The target is an ABM domain-containing protein from Alphaproteobacteria.

Target sequence: MDVAGAHLSIIIEYRVEPESLPAFLELLRRNSRDTLADDGCFRMEISVPEGHPPSTVFLTELWRDQAAIEAHRAKPGHDAQHAEIDAMLIEKHVAKGPVIAL

Starting minibinder sequence: MKLTLEEAKEFAKENGIESLDVSYLRWRRLPDGYTEFSVIATDKEGNIHIFEFEVPNETYEKVDKLIEDLLPR

This is the structural model for those sequences.
């Protein structure tokens, strides 16, 4: 995947109850696969970091620009999928900013 | 500080959050039926502003959406 056109980075840290982790990962993988198909989405990477509290999941996203994200958010069903993910969460951290280097 | 939905909207307006460069949003569930929000933003002069407040669980989605709409800036 050529990410040279990506200008916006989003990094999300999720925390769920430990018992929910397998179901959460399945949900997140499905949502990420669908999102990666959107025009202007360059990366959707899911990782479970070592050394963090149990059931911590990171999602890193690369997007062409703000307009691509807005188009994604306007798709039918986006709000419902977002709510489904949030319903499983104890905690969410979202950091967004320009891509400085790739 | 604990806020209703309308108070959270007024808080955002009074602090000019819409005119700041919002770069970070955190929320987490609290045991008392509230959701804690933490927001980091930068003004045009480069000063960092941190906003922290709690809202009832039943209103968190509206507050989360309000703040997340500012993140893509």

Every structure and outcome here is computed by a prediction model, and none is measured in an assay.

The first design swaps the binder's Arg73 to Glu, and the complex is predicted to be about as tight as with the starting sequence, which is the current lead. Both side chains, in the loop at the binder's tail, only graze target Gln66 and Lys96, so the charge reversal probably has little to act on.

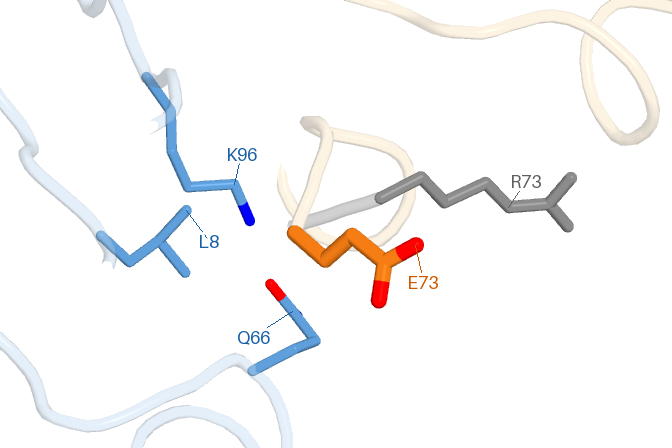
Binder Arg73 to Glu near target Gln66 and Lys96, with the old side chain gray, the new one orange and target residues blue. Dashes in these pictures mark polar contacts in a single prediction; the text counts only contacts that most of the models share.

With binder Asp69 to Gln, modelled binding moves neither up nor down. Asp69, in the second helix, just brushes the target's Arg73, and Gln makes no steady contact. There seems to be little here to lose.

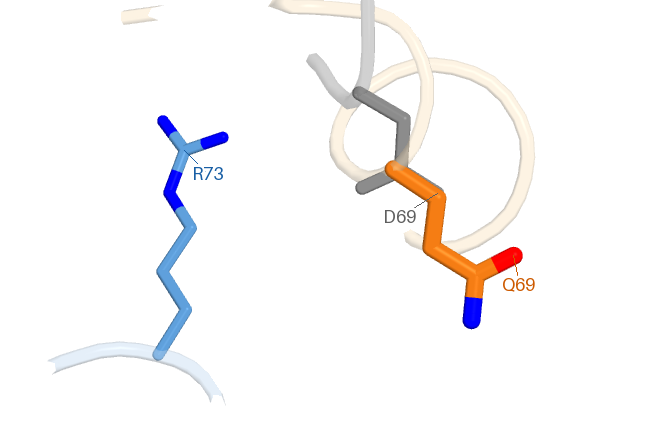
Binder Asp69 to Gln, with target Arg73.

Swapping binder Leu25 to Met, Lys65 to Gln and Glu68 to Asp together brings no real change in predicted binding. Met25, in the first strand, keeps the backbone hydrogen bond to target Val94. On the second helix, position 65 trades a faint contact with target Asp79 for one with target Arg73, while the salt bridge from position 68 moves from target Lys92 to target Arg73. One ion pair may simply replace the other.

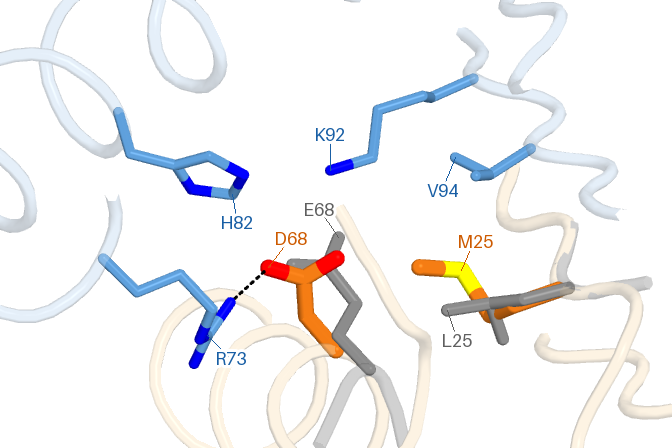
Binder Leu25 to Met and Glu68 to Asp, with target Arg73, His82, Lys92 and Val94.

Binder Glu61 to Gln probably makes no real difference to predicted affinity. In the second helix, Glu skims target Ala83, and Gln skims Asp86 and Ala87 as well. These contacts stay marginal with or without the charge.

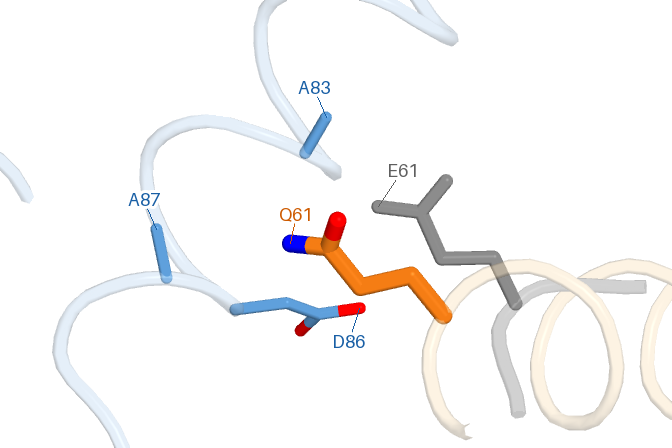
Binder Glu61 to Gln, with target Ala83, Asp86 and Ala87.

Binder Asp69 to Asn is neutral for computed binding. Like Asp, Asn only grazes target Arg73. Together with the Gln design, this suggests that the current lead does not depend on a negative charge here.

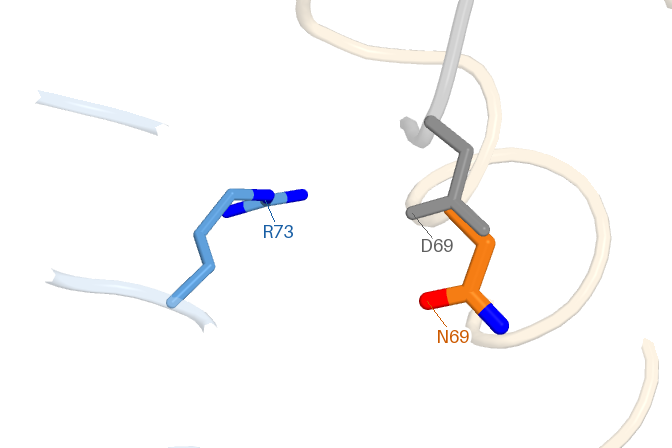
Binder Asp69 to Asn, with target Arg73.

With binder Arg28 to Trp, the modelled complex is likely looser than with the current lead. Arg28, in the first strand, lies against target Glu91, and a flexible, positive side chain may suit that acidic neighbor better than a bulky ring. The model cannot place this design with confidence, however, so its contacts are unknown and the explanation is tentative.

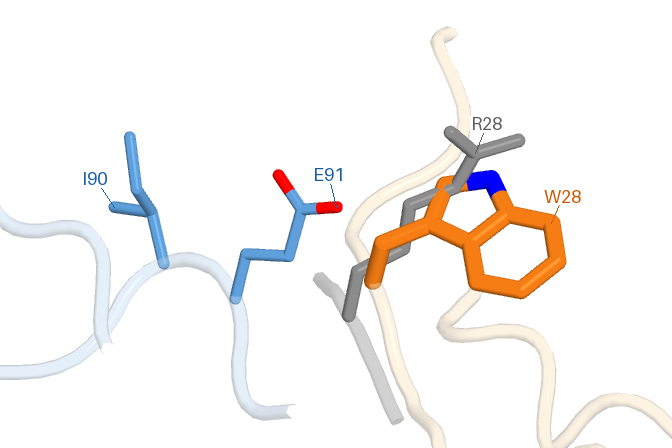
Binder Arg28 to Trp, with target Ile90 and Glu91.

Per the model, binder Arg29 to Glu leaves binding about where it is. Both residues, in the first strand, form a backbone hydrogen bond with target Ile90 and rest against it. In this setting, Glu appears able to supply the same local contacts despite its opposite charge.

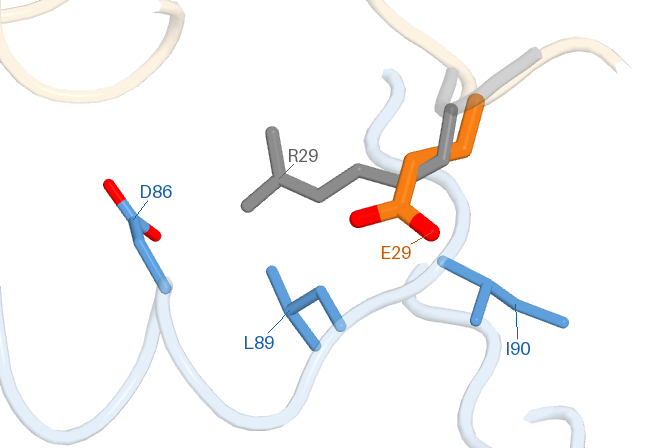
Binder Arg29 to Glu, with target Asp86, Leu89 and Ile90.

The predicted outcome of binder Arg73 to Met is no real change in binding. Met settles against target Leu8 and Gln66, where Arg only brushes Gln66 and Lys96. Meanwhile binder Tyr24 loses its packing on target Ala95, which may offset the new contact.

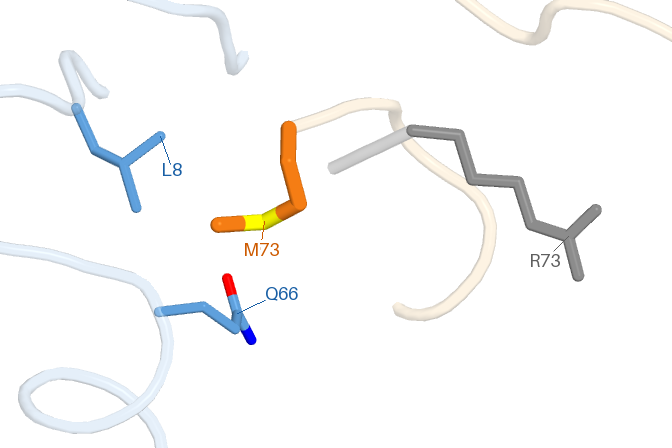
Binder Arg73 to Met, with target Leu8 and Gln66 and the old binder overlaid on the new pose.

Binder Asp64 to His is expected to make little difference to affinity. Asp64, in the second helix, forms a salt bridge with target Lys92 but also sits near the like charge of target Asp86. His gives up the bridge and hydrogen-bonds to Asp86, so the lost attraction and the relieved repulsion plausibly balance.

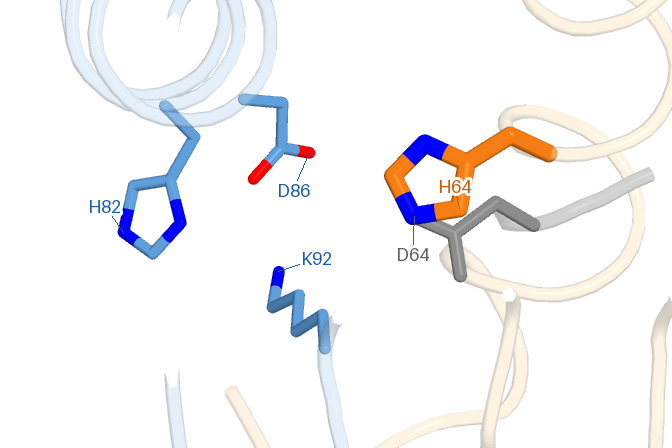
Binder Asp64 to His, with target His82, Asp86 and Lys92.

Binder Leu71 to Met is strongly favorable for predicted binding, and this design becomes the current lead. From the second helix, Leu packs only against target Lys96, whereas Met lies along Val94, Ala95 and Lys96. Its longer, unbranched side chain probably follows the target strand more closely. Other contacts shift too: binder Tyr60 packs on target Asp86 and binder Arg73 forms a salt bridge with target Glu70, while binder Asp64 loses its bridge to target Lys92.

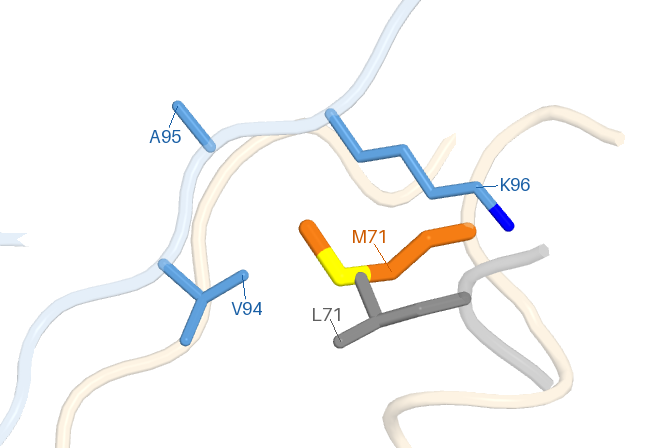
Binder Leu71 to Met, with target Val94, Ala95 and Lys96.

With binder Arg73 to Thr, the predicted complex is looser than with the current lead. Arg now rests on target Gln66 and pairs with Glu70, and the short, uncharged Thr holds neither contact. Binder Tyr60 also comes away from target Asp86. The tail probably matters more now because it is engaged, whereas the Glu and Met swaps replaced an Arg that hardly reached the target.

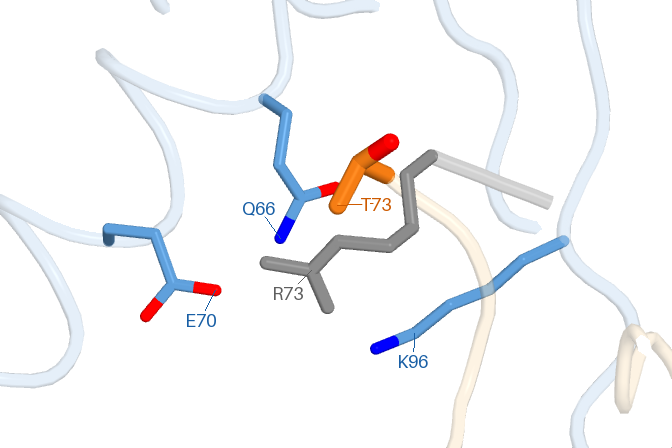
Binder Arg73 to Thr, with target Gln66, Glu70 and Lys96.

After binder Tyr24 to Thr, modelled binding drops sharply. Tyr24, in the first strand, both hydrogen-bonds to target His93 and packs against it, while Thr only skims His93, Val94 and Ala95. Thr suits strands and keeps a hydroxyl, but it seems to lack the reach and flat surface that the aromatic ring offers the histidine.

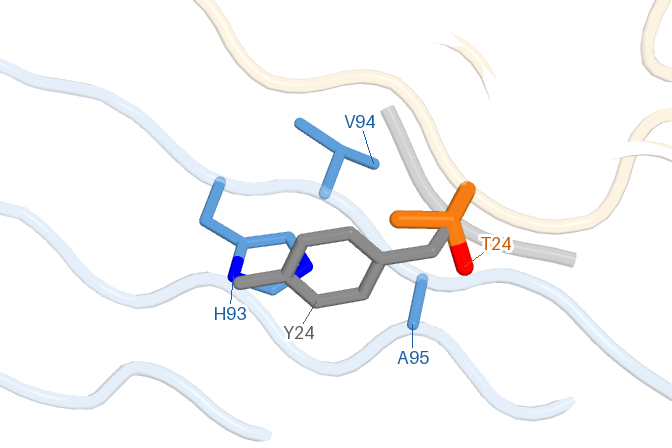
Binder Tyr24 to Thr, with target His93, Val94 and Ala95.

The outcome of binder Arg29 to Glu, this time alongside Met71, is a large predicted loss of binding. Glu keeps the backbone hydrogen bond to target Ile90 but no longer packs against it. Binder Trp27 and Tyr60 lose contacts with target Asp86, and binder Tyr24 stops packing on target His93. The same swap is neutral in the starting sequence, so the current lead's pose appears less tolerant of it.

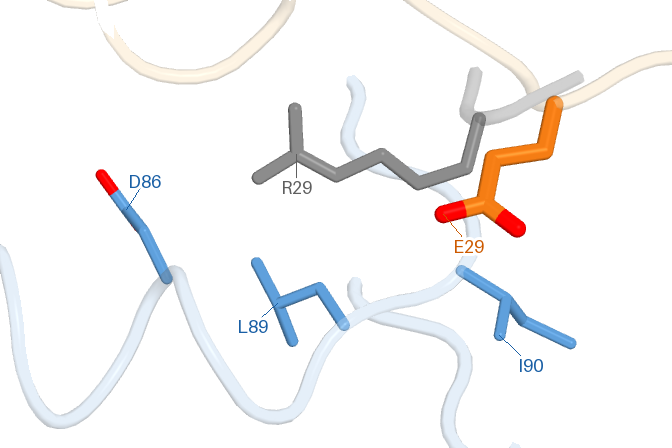
Binder Arg29 to Glu in the Met71 design, with target Asp86, Leu89 and Ile90.

Binder Trp27 to Phe probably costs a great deal of predicted affinity. From the first strand, Trp spans target Asp86, Leu89 and Lys92. Phe keeps Leu89, Lys92 and the backbone hydrogen bond to Lys92, and it picks up Glu91, but it misses Asp86. Binder Tyr60 loses Asp86 too. The larger indole ring likely bridges the target's helix and strand in a way that Phe cannot.

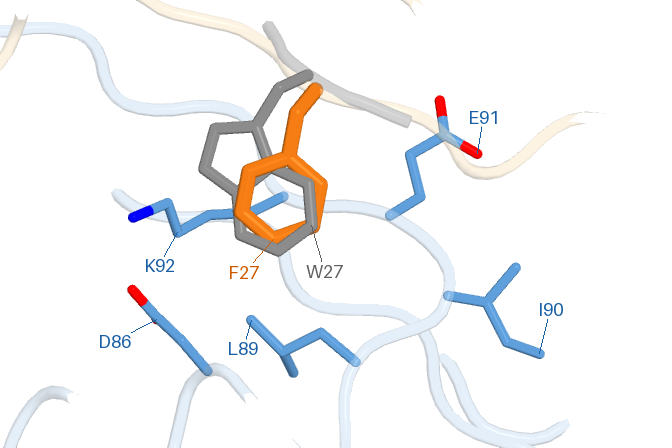
Binder Trp27 to Phe, with target Asp86, Leu89, Ile90, Glu91 and Lys92.

Binder Arg29 to Tyr is strongly unfavorable for computed binding. Tyr retains both the backbone hydrogen bond and the packing with target Ile90, so the local contacts do not explain the loss. As with Glu in the current lead, binder Trp27 and Tyr60 lose contacts with target Asp86, which hints that Arg29 helps keep this end of the interface seated.

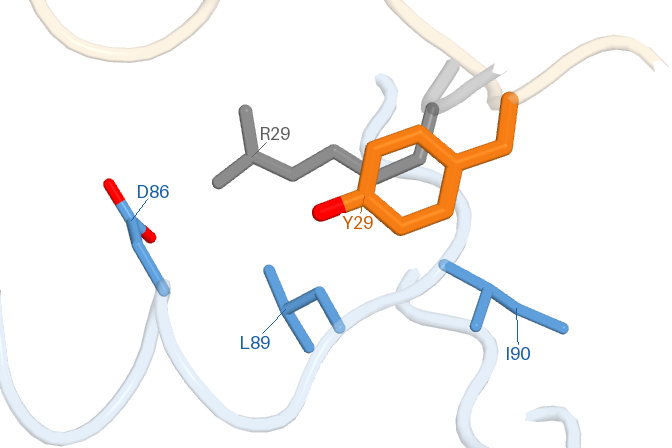
Binder Arg29 to Tyr, with target Asp86, Leu89 and Ile90.

With binder Pro72 to Phe, the complex is predicted to be much tighter, and this design becomes the current lead. Pro72, at the end of the second helix, lies against target Lys96 and Gly97 and hydrogen-bonds to Lys96 through the backbone. Phe packs among target Ile10, Ile69, Arg73, Val94 and Lys96, apparently filling a largely hydrophobic site between helix and sheet. Binder Asp21 also gains a salt bridge to target Lys96. The improvement comes even though binder Arg73 loses its bridge to target Glu70 and binder Tyr60 loses a hydrogen bond to target Asp86.

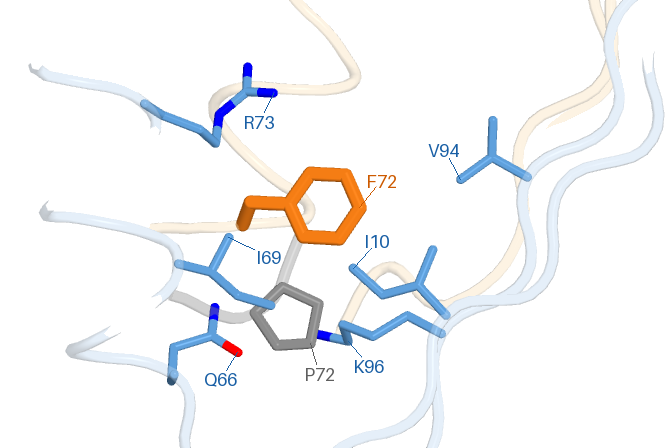
Binder Pro72 to Phe, with target Ile10, Ile69, Arg73, Val94 and Lys96 and the old binder overlaid on the new pose.

Per the model, binder Lys65 to Asn moves binding neither up nor down. Lys65 now forms a salt bridge with target Asp79, whereas Asn only brushes target Arg73 and His82. The bridge seems to add little, as is common for ion pairs that compete with water.

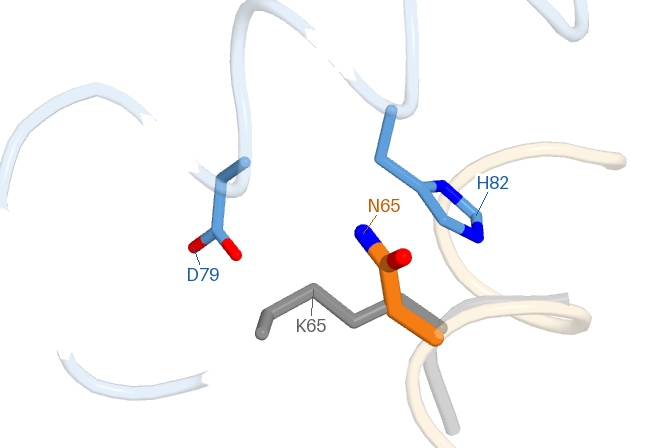
Binder Lys65 to Asn, with target Asp79 and His82.

The combined outcome of binder Ala12 to Leu, Leu25 to Phe and Phe51 to Leu is a predicted gain in binding, and all three swaps pass into the current lead. Positions 12, in the first helix, and 51, in the third strand, have no steady target contact before or after. Phe25 keeps the backbone hydrogen bond to target Val94 and adds packing against Lys92 and Val94, which neither Leu nor Met shows here. The ring is a plausible contributor, but the other swaps could act through the binder's own fold, and no design separates the three.

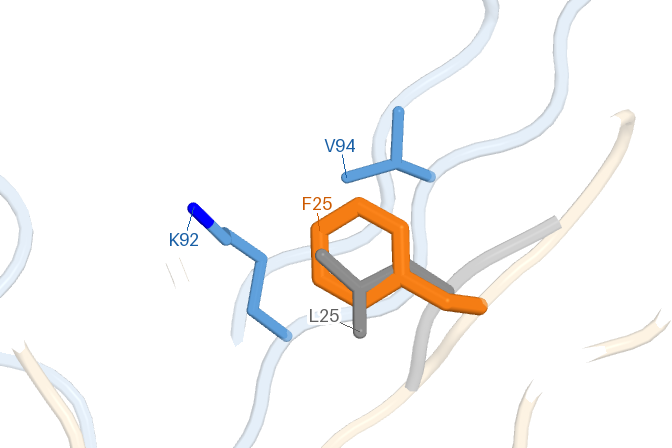
Binder Leu25 to Phe, with target Lys92 and Val94.

Binder Arg26 to Pro, Lys65 to Arg and Met71 to Leu together probably cause a large loss of predicted affinity, so the current lead stays. Pro26 still packs on target His93, and Arg65 keeps the salt bridge to target Asp79. Leu71 still lies against target Val94 and Lys96 but loses a backbone hydrogen bond to Gln66. Elsewhere, binder Asp21 loses its bridge to target Lys96, and binder Phe25 comes off target Lys92. Proline lacks a backbone NH and may distort the first strand, and Leu71 reverses an earlier favorable swap, but the loss cannot be assigned to any one change.

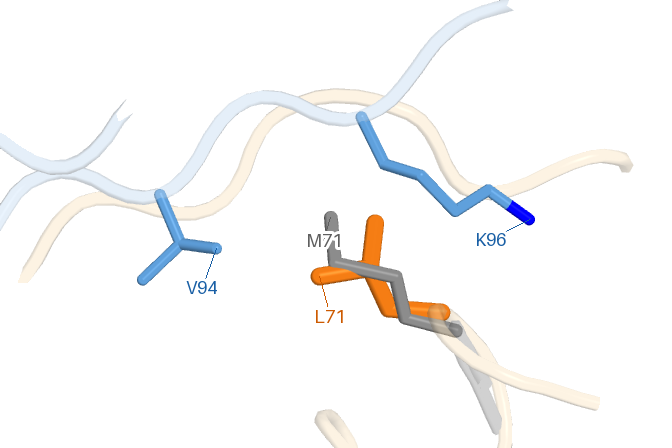
Binder Met71 to Leu, with target Val94 and Lys96.

The best design overall carries Ala12 to Leu, Leu25 to Phe, Phe51 to Leu, Leu71 to Met and Pro72 to Phe. It is predicted to bind far better than the starting sequence, with a confidently modelled interface.

Final sequence: MKLTLEEAKEFLKENGIESLDVSYFRWRRLPDGYTEFSVIATDKEGNIHILEFEVPNETYEKVDKLIEDLMFR

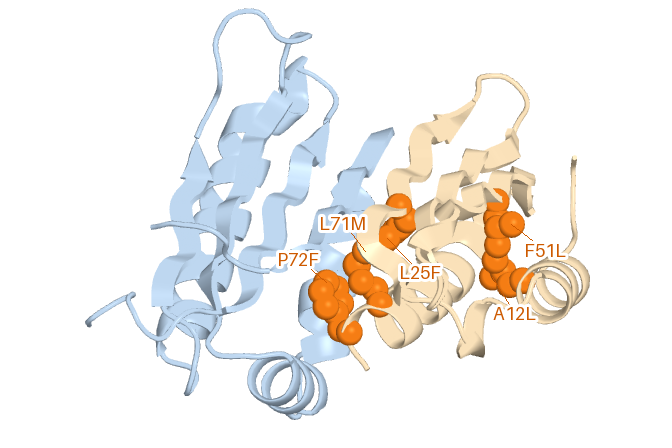
The whole final complex, with the target pale blue, the binder pale orange and the side chains that differ from the start as orange spheres.

For this target, the predictions favor a binder strand that pairs with the target strand from Ile90 to Lys96, through backbone hydrogen bonds at binder positions 23, 25, 27 and 29. Large side chains support that pairing, with binder Tyr24 against target His93 and binder Trp27 reaching from target Lys92 to Asp86. Arg is preferred at binder position 28, beside target Glu91, and at 29 once Met71 is present. Phe25 fits against target Lys92 and Val94, although its benefit is seen only with two other swaps.

The largest predicted gains come from hydrophobic side chains at the end of the binder's second helix: a flexible Met71 along target Val94 and Lys96, and an aromatic Phe72 among target Ile10, Ile69 and Val94. Polar swaps at binder positions 61, 64, 65, 68 and 69 change little in the designs that test them, and the value of binder Arg73 depends on the pose. The predictions argue against shrinking Tyr24 or Trp27, putting Glu or Tyr at 29 alongside Met71, or shortening Arg73 while it engages target Glu70. With less certainty, they also argue against Trp at 28 and proline within the pairing strand.